The binder covers a mixed surface on its target, a helix-turn-helix transcriptional regulator from Gammaproteobacteria. One stretch is rich in lysine and arginine, while the neighbouring helix, loop and strands offer serines, prolines and hydrophobic side chains.

Target sequence: MEFGDVLKGYRKSKDVTQQHIVDMLAKHKEFESLSTVSYHRWESGKNLPSVKKQAKILLLLGCNNDLFDMAKNCQRSVKFLEATLARRWDVNRFGYDYCYDTTNSEGVVYEIIQDYESLPSESLDLQQRYYANKEKCIKVNPDIVIQASSHNHMIIAKSKGRILGQMWLHVLKAGELLEMFDRMEYDKVQTLASLGILEDENIVYLSSFHSTRKDVFLSFYKSWIEEMRKLETIPRYIYFRSHSAPCNSLIESQFSPILITRGGTECPRVKHVNSEFEWLGYLMPSHLFILSYGGVVKFYNEVIQEFSVSKCCPS

The starting design is a 64-residue helical minibinder: MTIKEFIKILKELLKKTKNEDARDYLEILIAIYEERLEEDDDDSDEEIPEYWVQNHLEYIEEYE

Predicted starting complex, target first:
């Protein structure tokens, strides 16, 4: 379906005028100068906004299926993913970052968990060891984050009972995220308010994304994007931290993230201004991240050979 | 600076870089930015923060 047809269909489903849609979009800085004439040309197909603007508009209007259909056909992320897959398992760049099992086992089983009580103790211990050793932030009780979150999606990748990685995804209000920053004593580069983010706005918080294998990485990445599709309203931003200078550079080049926090001075690996930190904390625009979906699906289909065996019980 | 301006800097640096790992990283970075410009006209006007430029260049220099 063409972009203009999606816009017209949405507008007619809401029984509103083109001016109404323009006024809704103009609340956002990217569209402050949008005219009804320009919008009309989009609906009629006489003109198209950029791919980035199309994705942002669909996200803001809540046209989730159309956003993901567009993103699945997008080739924007292929070089980024190729480079990431080649470099992420360079041990020299991660140093002491891996506390997960690296055993080369054939099958991987994925367990999806949505509440704190269902988390295995080993999963919690690995989170504690990773972040306590690196960030001195063990005081952040995962239960507090999970209880505050309106949507929890935690995946544990196992092979023969050993955890190869886990991904923890939450949806927190910006005010709750700020309270976490204060409890963790993160160095704040800029405020969420300065970015026009109100305390009641939802933010995707990716608290963990660890994997020792490419197939697990791709499975987590794909699941992350697909889980965002299930949200009634997709948050504008994803918050996450990155401990790797080469990964930071690739993320910066691909997703234009906004630096908002930083920390970790005991084993610095990344620079910002005249200071060195172990990690940088980014707000990644969700629509730009979602545009990587086509690339993720491409590589998932090419390199995932053992993922299908993870459909074994416990059902 | 703009993405186009930064690509020019990266290509000039590539001409002067002899370390094979650094050259490979430079080629990847150029390819990512060129892919963005090919797919989206709005990227041609995007400003690159100075600290991104600093991160890219410092990482490349560490291959010495």
């Amino acid at each position: 379906m063409e972009f203009g047809d999606v816009l017209k269909g949405y507008r007619k489903s809401k029984d509103v005028t083109q001016q109404h849609i323009v006024d809704m979009l103009a609340k956002h800085k990217e569209f402050e100068s949008l005219s009804t004439v320009s919008y009309h040309r989009w609906e009629s197909g006489k003109n198209l906004p950029s791919v980035k603007k199309q994705a942002k508009i669909l996200l803001l209007l809540g046209c989730n299926n159309d956003l993901f259909d567009m993103a699945k056909n997008c080739q924007r992320s292929v070089k980024f993913l190729e480079a990431t897959l080649a470099r992420r398992w360079d041990v020299n760049r991660f140093g002491y970052d891996y506390c997960y099992d690296t055993t080369n086992s054939e099958g991987v089983v994925y367990e999806i968990i949505q509440d704190y009580e269902s988390l295995p103790s080993e999963s919690l211990d690995l989170q504690q060891r990773y972040y306590a050793n690196k960030e001195k932030c063990i005081k952040v009780n995962p239960d507090i984050v999970i209880q505050a979150s309106s949507h929890n999606h935690m995946i544990i990748a196992k092979s023969k009972g050993r955890i190869l990685g886990q991904m923890w995804l939450h949806v927190l209000k910006a005010g709750e995220l700020l309270e976490m920053f204060d409890r963790m004593e993160y160095d704040k580069v800029q405020t969420l308010a300065s970015l026009g983010i109100l305390e009641d706005e939802n933010i995707v918080y990716l608290s963990s994304f660890h994997s020792t294998r490419k197939d697990v990485f791709l499975s987590f990445y794909k699941s992350w994007i697909e889980e965002m599709r299930k949200l009634e309203t997709i948050p504008r931003y994803i918050y996450f931290r990155s401990h790797s200078a080469p990964c930071n550079s690739l993320i910066e080049s691909q997703f234009s993230p906004i630096l908002i926090t930083r920390g970790g001075t005991e084993c610095p690996r990344v620079k910002h201004v005249n200071s060195e930190f172990e990690w940088l904390g980014y707000l990644m625009p969700s629509h730009l991240f979602i545009l990587s979906y086509g690339g993720v699906v491409k590589f998932y289909n090419e390199v995932i050979q053992e993922f299908s065996v993870s459909k074994c019980c416990p059902s | 600076m703009t993405i186009k301006e930064f690509i020019k800097i990266l290509k000039e640096l590539l001409k002067k870089t002899k370390n094979e790992d650094a050259r490979d990283y430079l080629e990847i970075l150029i390819a990512i930015y060129e892919e963005r410009l090919e797919e989206d006209d709005d990227d041609s006007d995007e400003e690159i923060p100075e600290y991104w430029v600093q991160n890219h260049l410092e990482y490349i220099e560490e291959y010495e």

Every structure and binding outcome here is computed by a structure prediction model rather than measured. Each step makes substitutions in the best design so far and is compared with it.

## Step 1: Positions 39 and 40

Is glutamate 39 to glutamine, with aspartate 40 to isoleucine, a neutral change for binding?

Prediction: No, it's detrimental.

At the end of the binder's second helix, Glu39 hydrogen bonds to the backbone of the target's Arg76. Asp40, in the following loop, does the same with the target's Lys52. The variant cannot be placed reliably, perhaps because it withdraws negative charge from a basic patch.

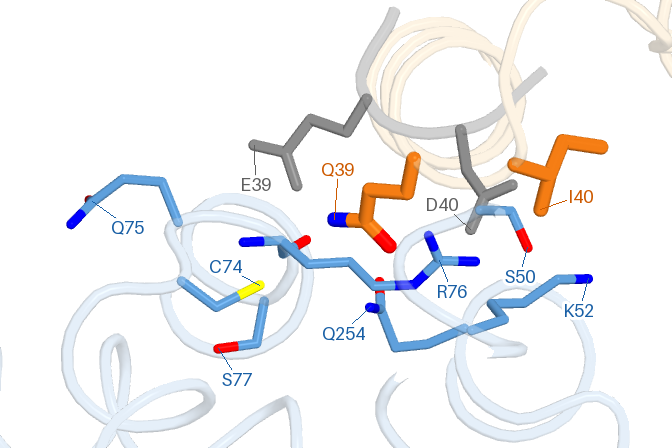
Glutamate 39 to glutamine and aspartate 40 to isoleucine, laid onto the earlier pose near the target's Lys52 and Arg76, with old side chains gray, new ones orange and target residues blue. The close-ups each come from a single predicted structure, whose polar contacts are dashed; a bond that most other predictions lack is treated as absent in the text.

## Step 2: Positions 36 and 52

Does arginine 36 to histidine, with tryptophan 52 to asparagine, help or hurt?

Prediction: Neither.

In the second helix, Arg36 hydrogen bonds to the target's Ser253 backbone and Ser256, but sits near its positive Lys52 and Arg76. Histidine eases that repulsion and bonds to the target's Gln254. In the fourth helix, Trp52 rests on the target's Glu252, Ser256 and Pro257, whereas asparagine only grazes Glu252. A gain and a loss may cancel. Neither substitution is kept.

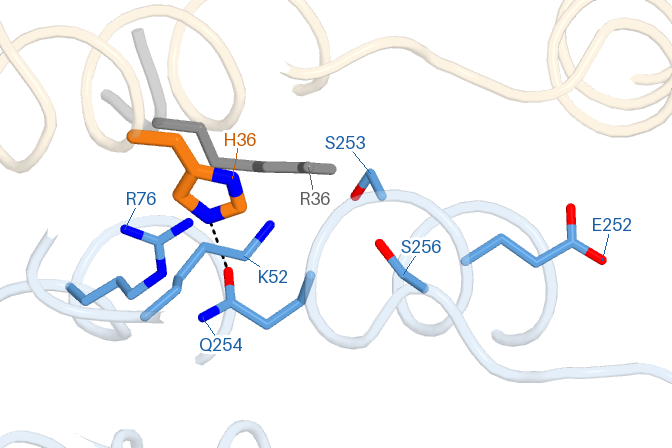
Arginine 36 to histidine, near the target's Arg76, Ser253, Gln254 and Ser256.

## Step 3: Position 52

Is tryptophan 52 to phenylalanine likely to harm binding?

Prediction: No, it's likely to be highly beneficial.

Phenylalanine covers the same target residues, Glu252, Ser256 and Pro257. Elsewhere, the binder's Glu35 gains a hydrogen bond to the backbone of the target's Val78. The smaller ring may let the whole binder settle more snugly. Phe52 is carried forward.

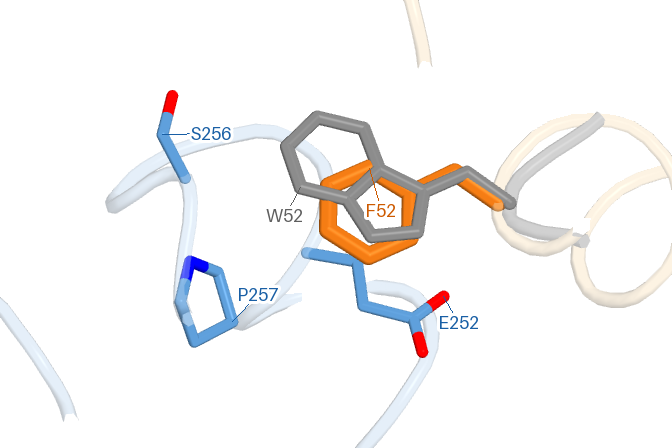
Tryptophan 52 to phenylalanine, beside the target's Glu252, Ser256 and Pro257.

## Step 4: Positions 40 and 51

Does binding survive aspartate 40 to tryptophan and tyrosine 51 to asparagine intact?

Prediction: No, it weakens sharply.

Trp40 lies against the target's Lys52, Arg76 and Leu291, but gives up aspartate's charge and its hydrogen bond to the Lys52 backbone. In the fourth helix, Tyr51 touches the target's His272 and Leu259 and bonds to the latter's backbone. Asparagine reaches only His272. Either loss could be responsible.

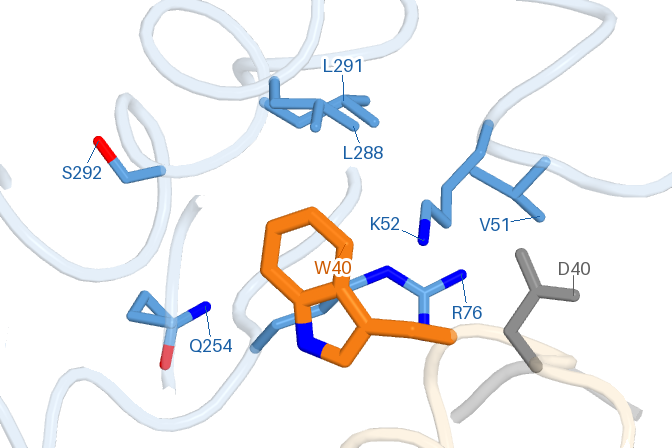
Aspartate 40 to tryptophan, near the target's Lys52, Arg76 and Leu291.

## Step 5: Positions 33 and 46

Suppose tyrosine 33 to arginine and glutamate 46 to leucine were present. Would the design become a poorer binder?

Prediction: Yes, a much poorer one.

Tyr33, in the second helix, leans on the target's Ser253. Glu46, in a loop, forms a salt bridge with the target's Lys52 and a hydrogen bond with its Ser256. No dependable pose emerges for the variant. Both substitutions make the binder less negative, which plausibly suits this basic surface badly.

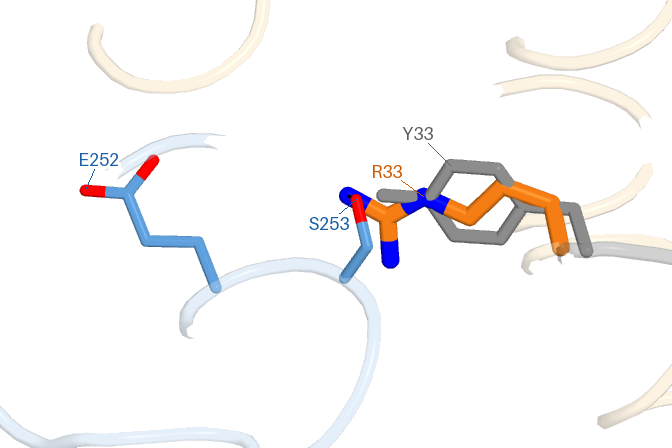
Tyrosine 33 to arginine, near the target's Glu252 and Ser253.

## Step 6: Positions 25 and 58

Does the variant with tyrosine 25 to phenylalanine and glutamate 58 to aspartate lose affinity?

Prediction: No, it gains affinity.

Without its hydroxyl, the ring at position 25 in the second helix trades a hydrogen bond to the target's Ser249 for packing against Arg87, Ser249 and Leu250. In the fourth helix, Glu58 only brushes the target's Lys271, and aspartate makes no lasting contact. The ring's packing is a plausible cause, though it is not tested alone. Both substitutions stay.

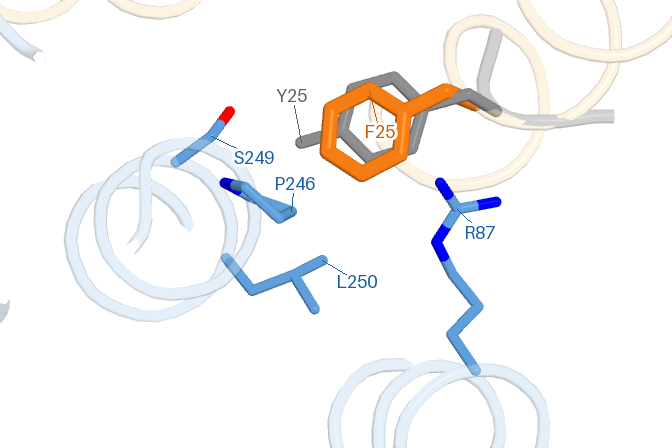
Tyrosine 25 to phenylalanine, among the target's Arg87, Pro246, Ser249 and Leu250.

## Step 7: Positions 40 and 55

Is aspartate 40 to tryptophan, with asparagine 55 to proline, neutral as far as binding goes?

Prediction: No, it's strongly detrimental.

Asp40 now forms a salt bridge with the target's Arg76, which tryptophan cannot replace despite its broader contact. Asn55 hydrogen bonds to the target's Glu252, while proline touches its Val273 instead. Proline also lacks a backbone NH and may distort the binder's fourth helix.

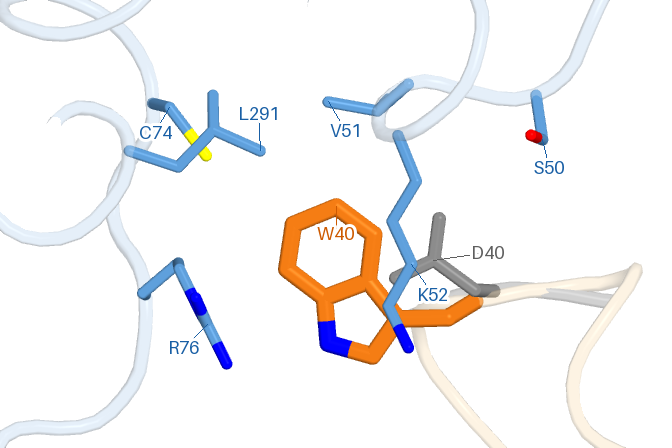
Aspartate 40 to tryptophan, near the target's Val51, Lys52, Arg76 and Leu291.

## Step 8: Positions 6 and 59

Does phenylalanine 6 to leucine, with tyrosine 59 to asparagine, help or hurt?

Prediction: It helps.

Position 6, in the first helix, has no regular contact with the target before or after. In the fourth helix, Tyr59 bonds to the target's Arg87 and rests on Ala245 and Pro246. The shorter asparagine hydrogen bonds to the Ala245 backbone instead. That bond may explain the gain, though Leu6 could act through the binder's fold. Both are carried forward.

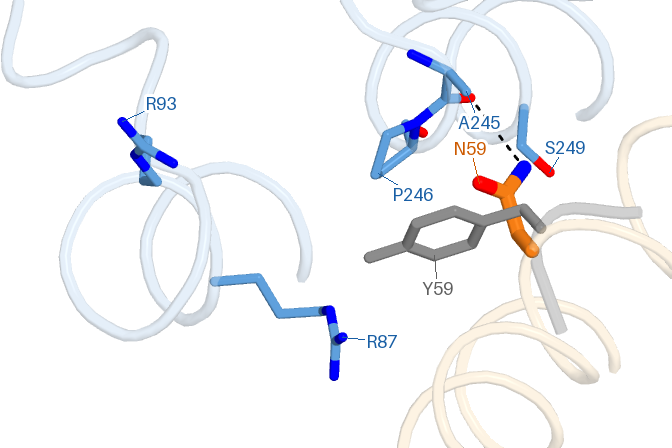
Tyrosine 59 to asparagine, near the target's Arg87, Ala245 and Pro246.

## Step 9: Position 52

Is phenylalanine 52 to leucine likely to be harmful to binding?

Prediction: Yes, likely very harmful.

Leucine still touches the target's Glu252 but loses Ser256 and Pro257. Hydrophobicity alone seems insufficient: a flat ring probably covers this patch in a way that a branched side chain cannot.

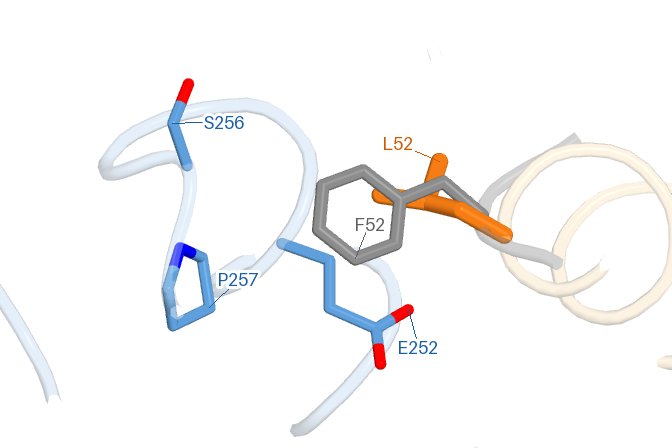
Phenylalanine 52 to leucine, beside the target's Glu252, Ser256 and Pro257.

## Step 10: Positions 28 and 35

Does binding come through isoleucine 28 to valine and glutamate 35 to aspartate intact?

Prediction: Yes, essentially intact.

Both second-helix side chains get shorter. Val28 keeps the target's Ala83 but lets go of Arg87. Asp35 exchanges glutamate's hydrogen bonds to the backbone of the target's Val78 and Lys79 for a salt bridge with Lys79, which may compensate. The best design so far stands.

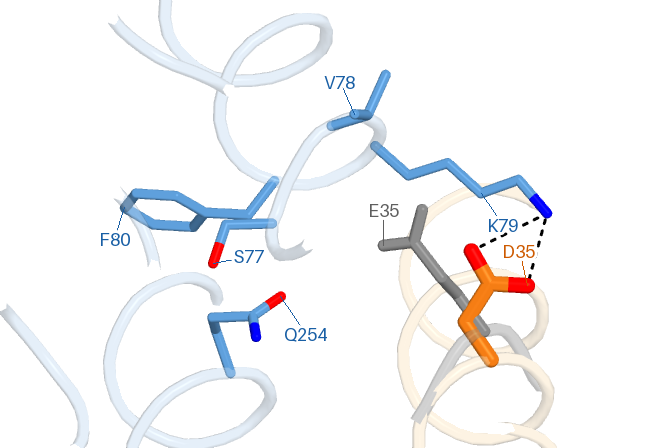
Glutamate 35 to aspartate, beside the target's Val78 and Lys79.

## Step 11: Position 55

Suppose asparagine 55 to tyrosine were present. Would the design bind less well?

Prediction: Yes, far less well.

Tyrosine spreads across the target's Ala245, Asn248, Glu252 and Leu280 and hydrogen bonds to Asn248. But asparagine's bond to Glu252 disappears, as does the salt bridge from the binder's Glu46 to the target's Lys52. The bulky ring may shift the binder at the expense of more valuable contacts.

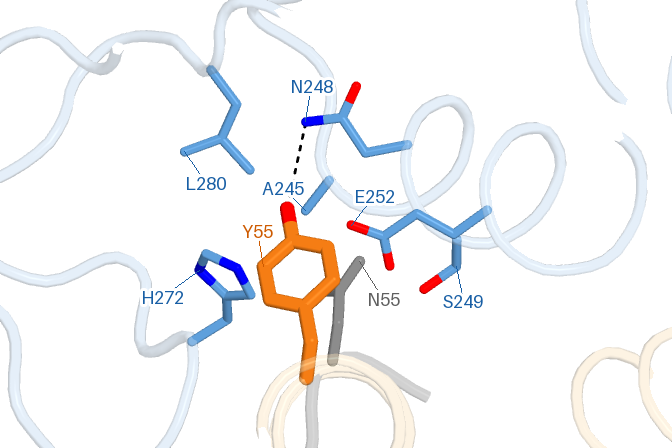
Asparagine 55 to tyrosine, among the target's Ala245, Asn248, Glu252 and Leu280.

## Step 12: Positions 25 and 40

Does the variant with phenylalanine 25 to glycine and aspartate 40 to tryptophan lose affinity?

Prediction: Yes, a great deal is lost.

Phe25 now rests on the target's Pro246 and Ser249. Glycine, which also tends to destabilize helices, only skims the target's Arg87. Trp40 again sacrifices the salt bridge to the target's Arg76 and the bond to its Lys52 backbone. Either substitution could do the damage.

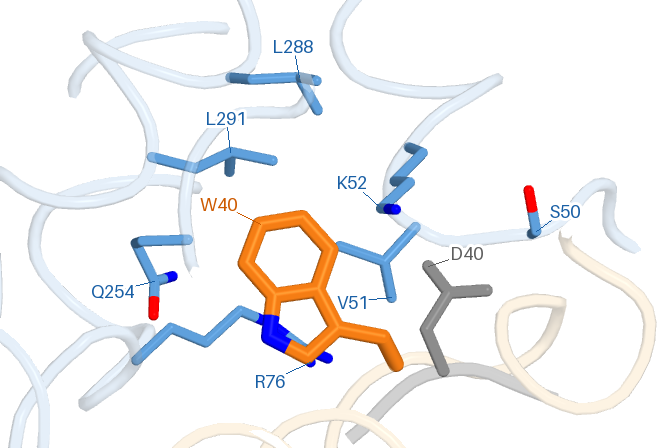
Aspartate 40 to tryptophan, beside the target's Lys52, Arg76 and Leu291.

## Step 13: Positions 25 and 35

Is phenylalanine 25 to leucine, with glutamate 35 to arginine, a neutral change?

Prediction: No, it's very detrimental.

Leu25 leaves the target's Pro246 and Ser249, making only glancing contact with Arg87 and Leu250. Arg35 loses glutamate's hold on the target's Val78 and Lys79 and finds no stable partner. Its positive charge is probably unwelcome beside that lysine.

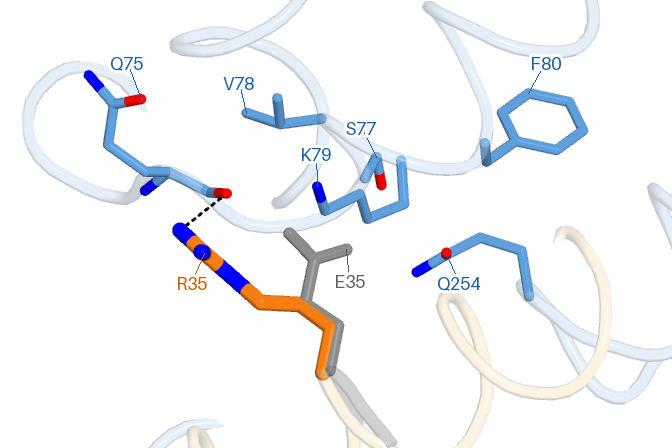
Glutamate 35 to arginine, near the target's Val78 and Lys79.

## Step 14: Position 56

Does histidine 56 to aspartate help or hurt?

Prediction: It hurts.

His56, in the fourth helix, both packs against and hydrogen bonds to the target's Ser249. Aspartate keeps only the bond and puts negative charge near the target's Glu252. The likely repulsion suggests that acids suit only part of this surface.

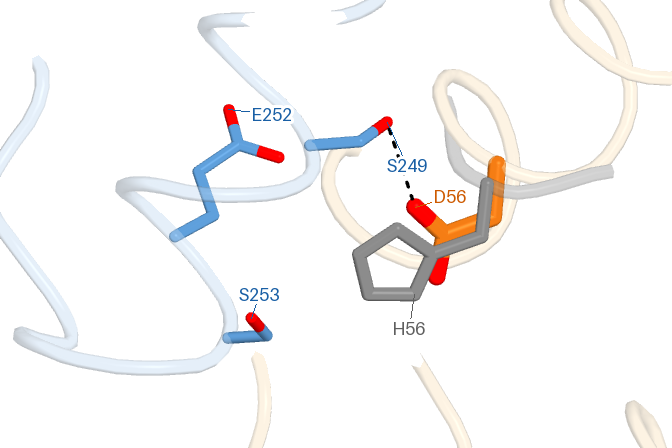
Histidine 56 to aspartate, near the target's Ser249 and Glu252.

## Step 15: Position 33

Is tyrosine 33 to valine likely to harm binding?

Prediction: Yes, likely severely.

Valine still touches the target's Ser253, so the local contact explains little. Farther away, the binder's Glu35 loses its bonds to the target's backbone, and Glu46 its bond to the target's Ser256. Tyrosine may help hold these parts of the binder in position.

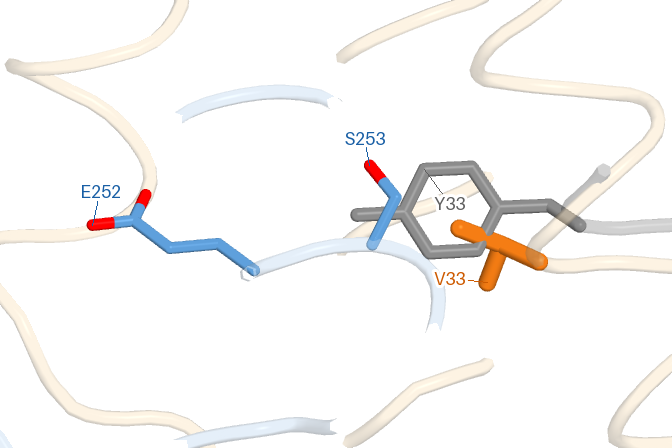
Tyrosine 33 to valine, near the target's Glu252 and Ser253.

## Step 16: Positions 33 and 46

Does binding survive tyrosine 33 to phenylalanine and glutamate 46 to aspartate intact?

Prediction: No, it weakens greatly.

Phe33 maintains contact with the target's Ser253. Asp46 keeps the salt bridge to the target's Lys52 but no longer bonds to Ser256, and the binder's Asp42 loses its salt bridge to the target's Lys53. Tyrosine's hydroxyl, glutamate's reach or both may matter.

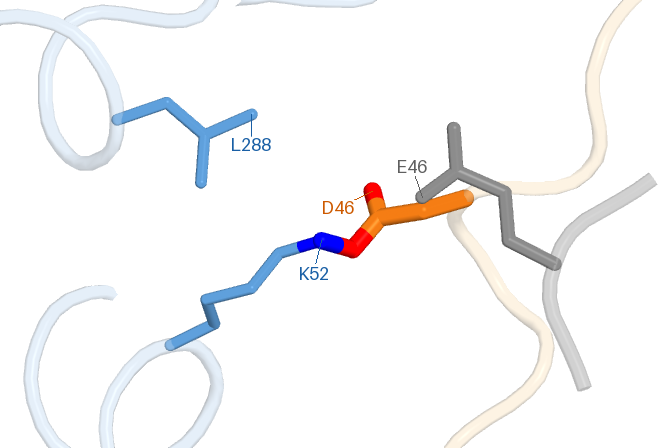
Glutamate 46 to aspartate, near the target's Lys52 and Leu288, with the old binder laid onto the new pose.

## What this target wants

The best design overall comes from step 8, and is predicted to bind far better than the start. It carries phenylalanine 6 to leucine, tyrosine 25 to phenylalanine, tryptophan 52 to phenylalanine, glutamate 58 to aspartate and tyrosine 59 to asparagine.

Final sequence: MTIKELIKILKELLKKTKNEDARDFLEILIAIYEERLEEDDDDSDEEIPEYFVQNHLDNIEEYE

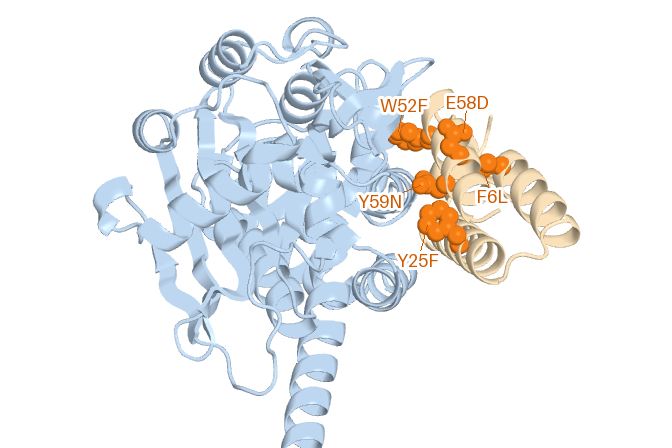
The final complex, with the target pale blue, the binder pale orange and side chains that differ from the start as orange spheres.

The predictions favor acids at binder positions 35, 39, 40, 42, 43 and 46, facing the target's Lys52, Lys53, Arg76 and Lys79. They also favor phenylalanine at 52, over the target's Ser256 and Pro257, the only gain traced to a single substitution. Tyr33 is worth keeping, as are the polar, uncharged Asn55 and His56 near the target's Glu252 and Ser249. Support for the binder's Phe25, Tyr51 and Asn59 comes only from paired substitutions, as does the evidence on the acids that were tested.

The predictions argue against stripping negative charge from the binder where it faces the basic patch, or adding it beside the target's Glu252. They also discourage leucine at 52, valine at 33, and large rings at 40 or 55, which touch more of the target yet appear only in designs expected to bind much worse.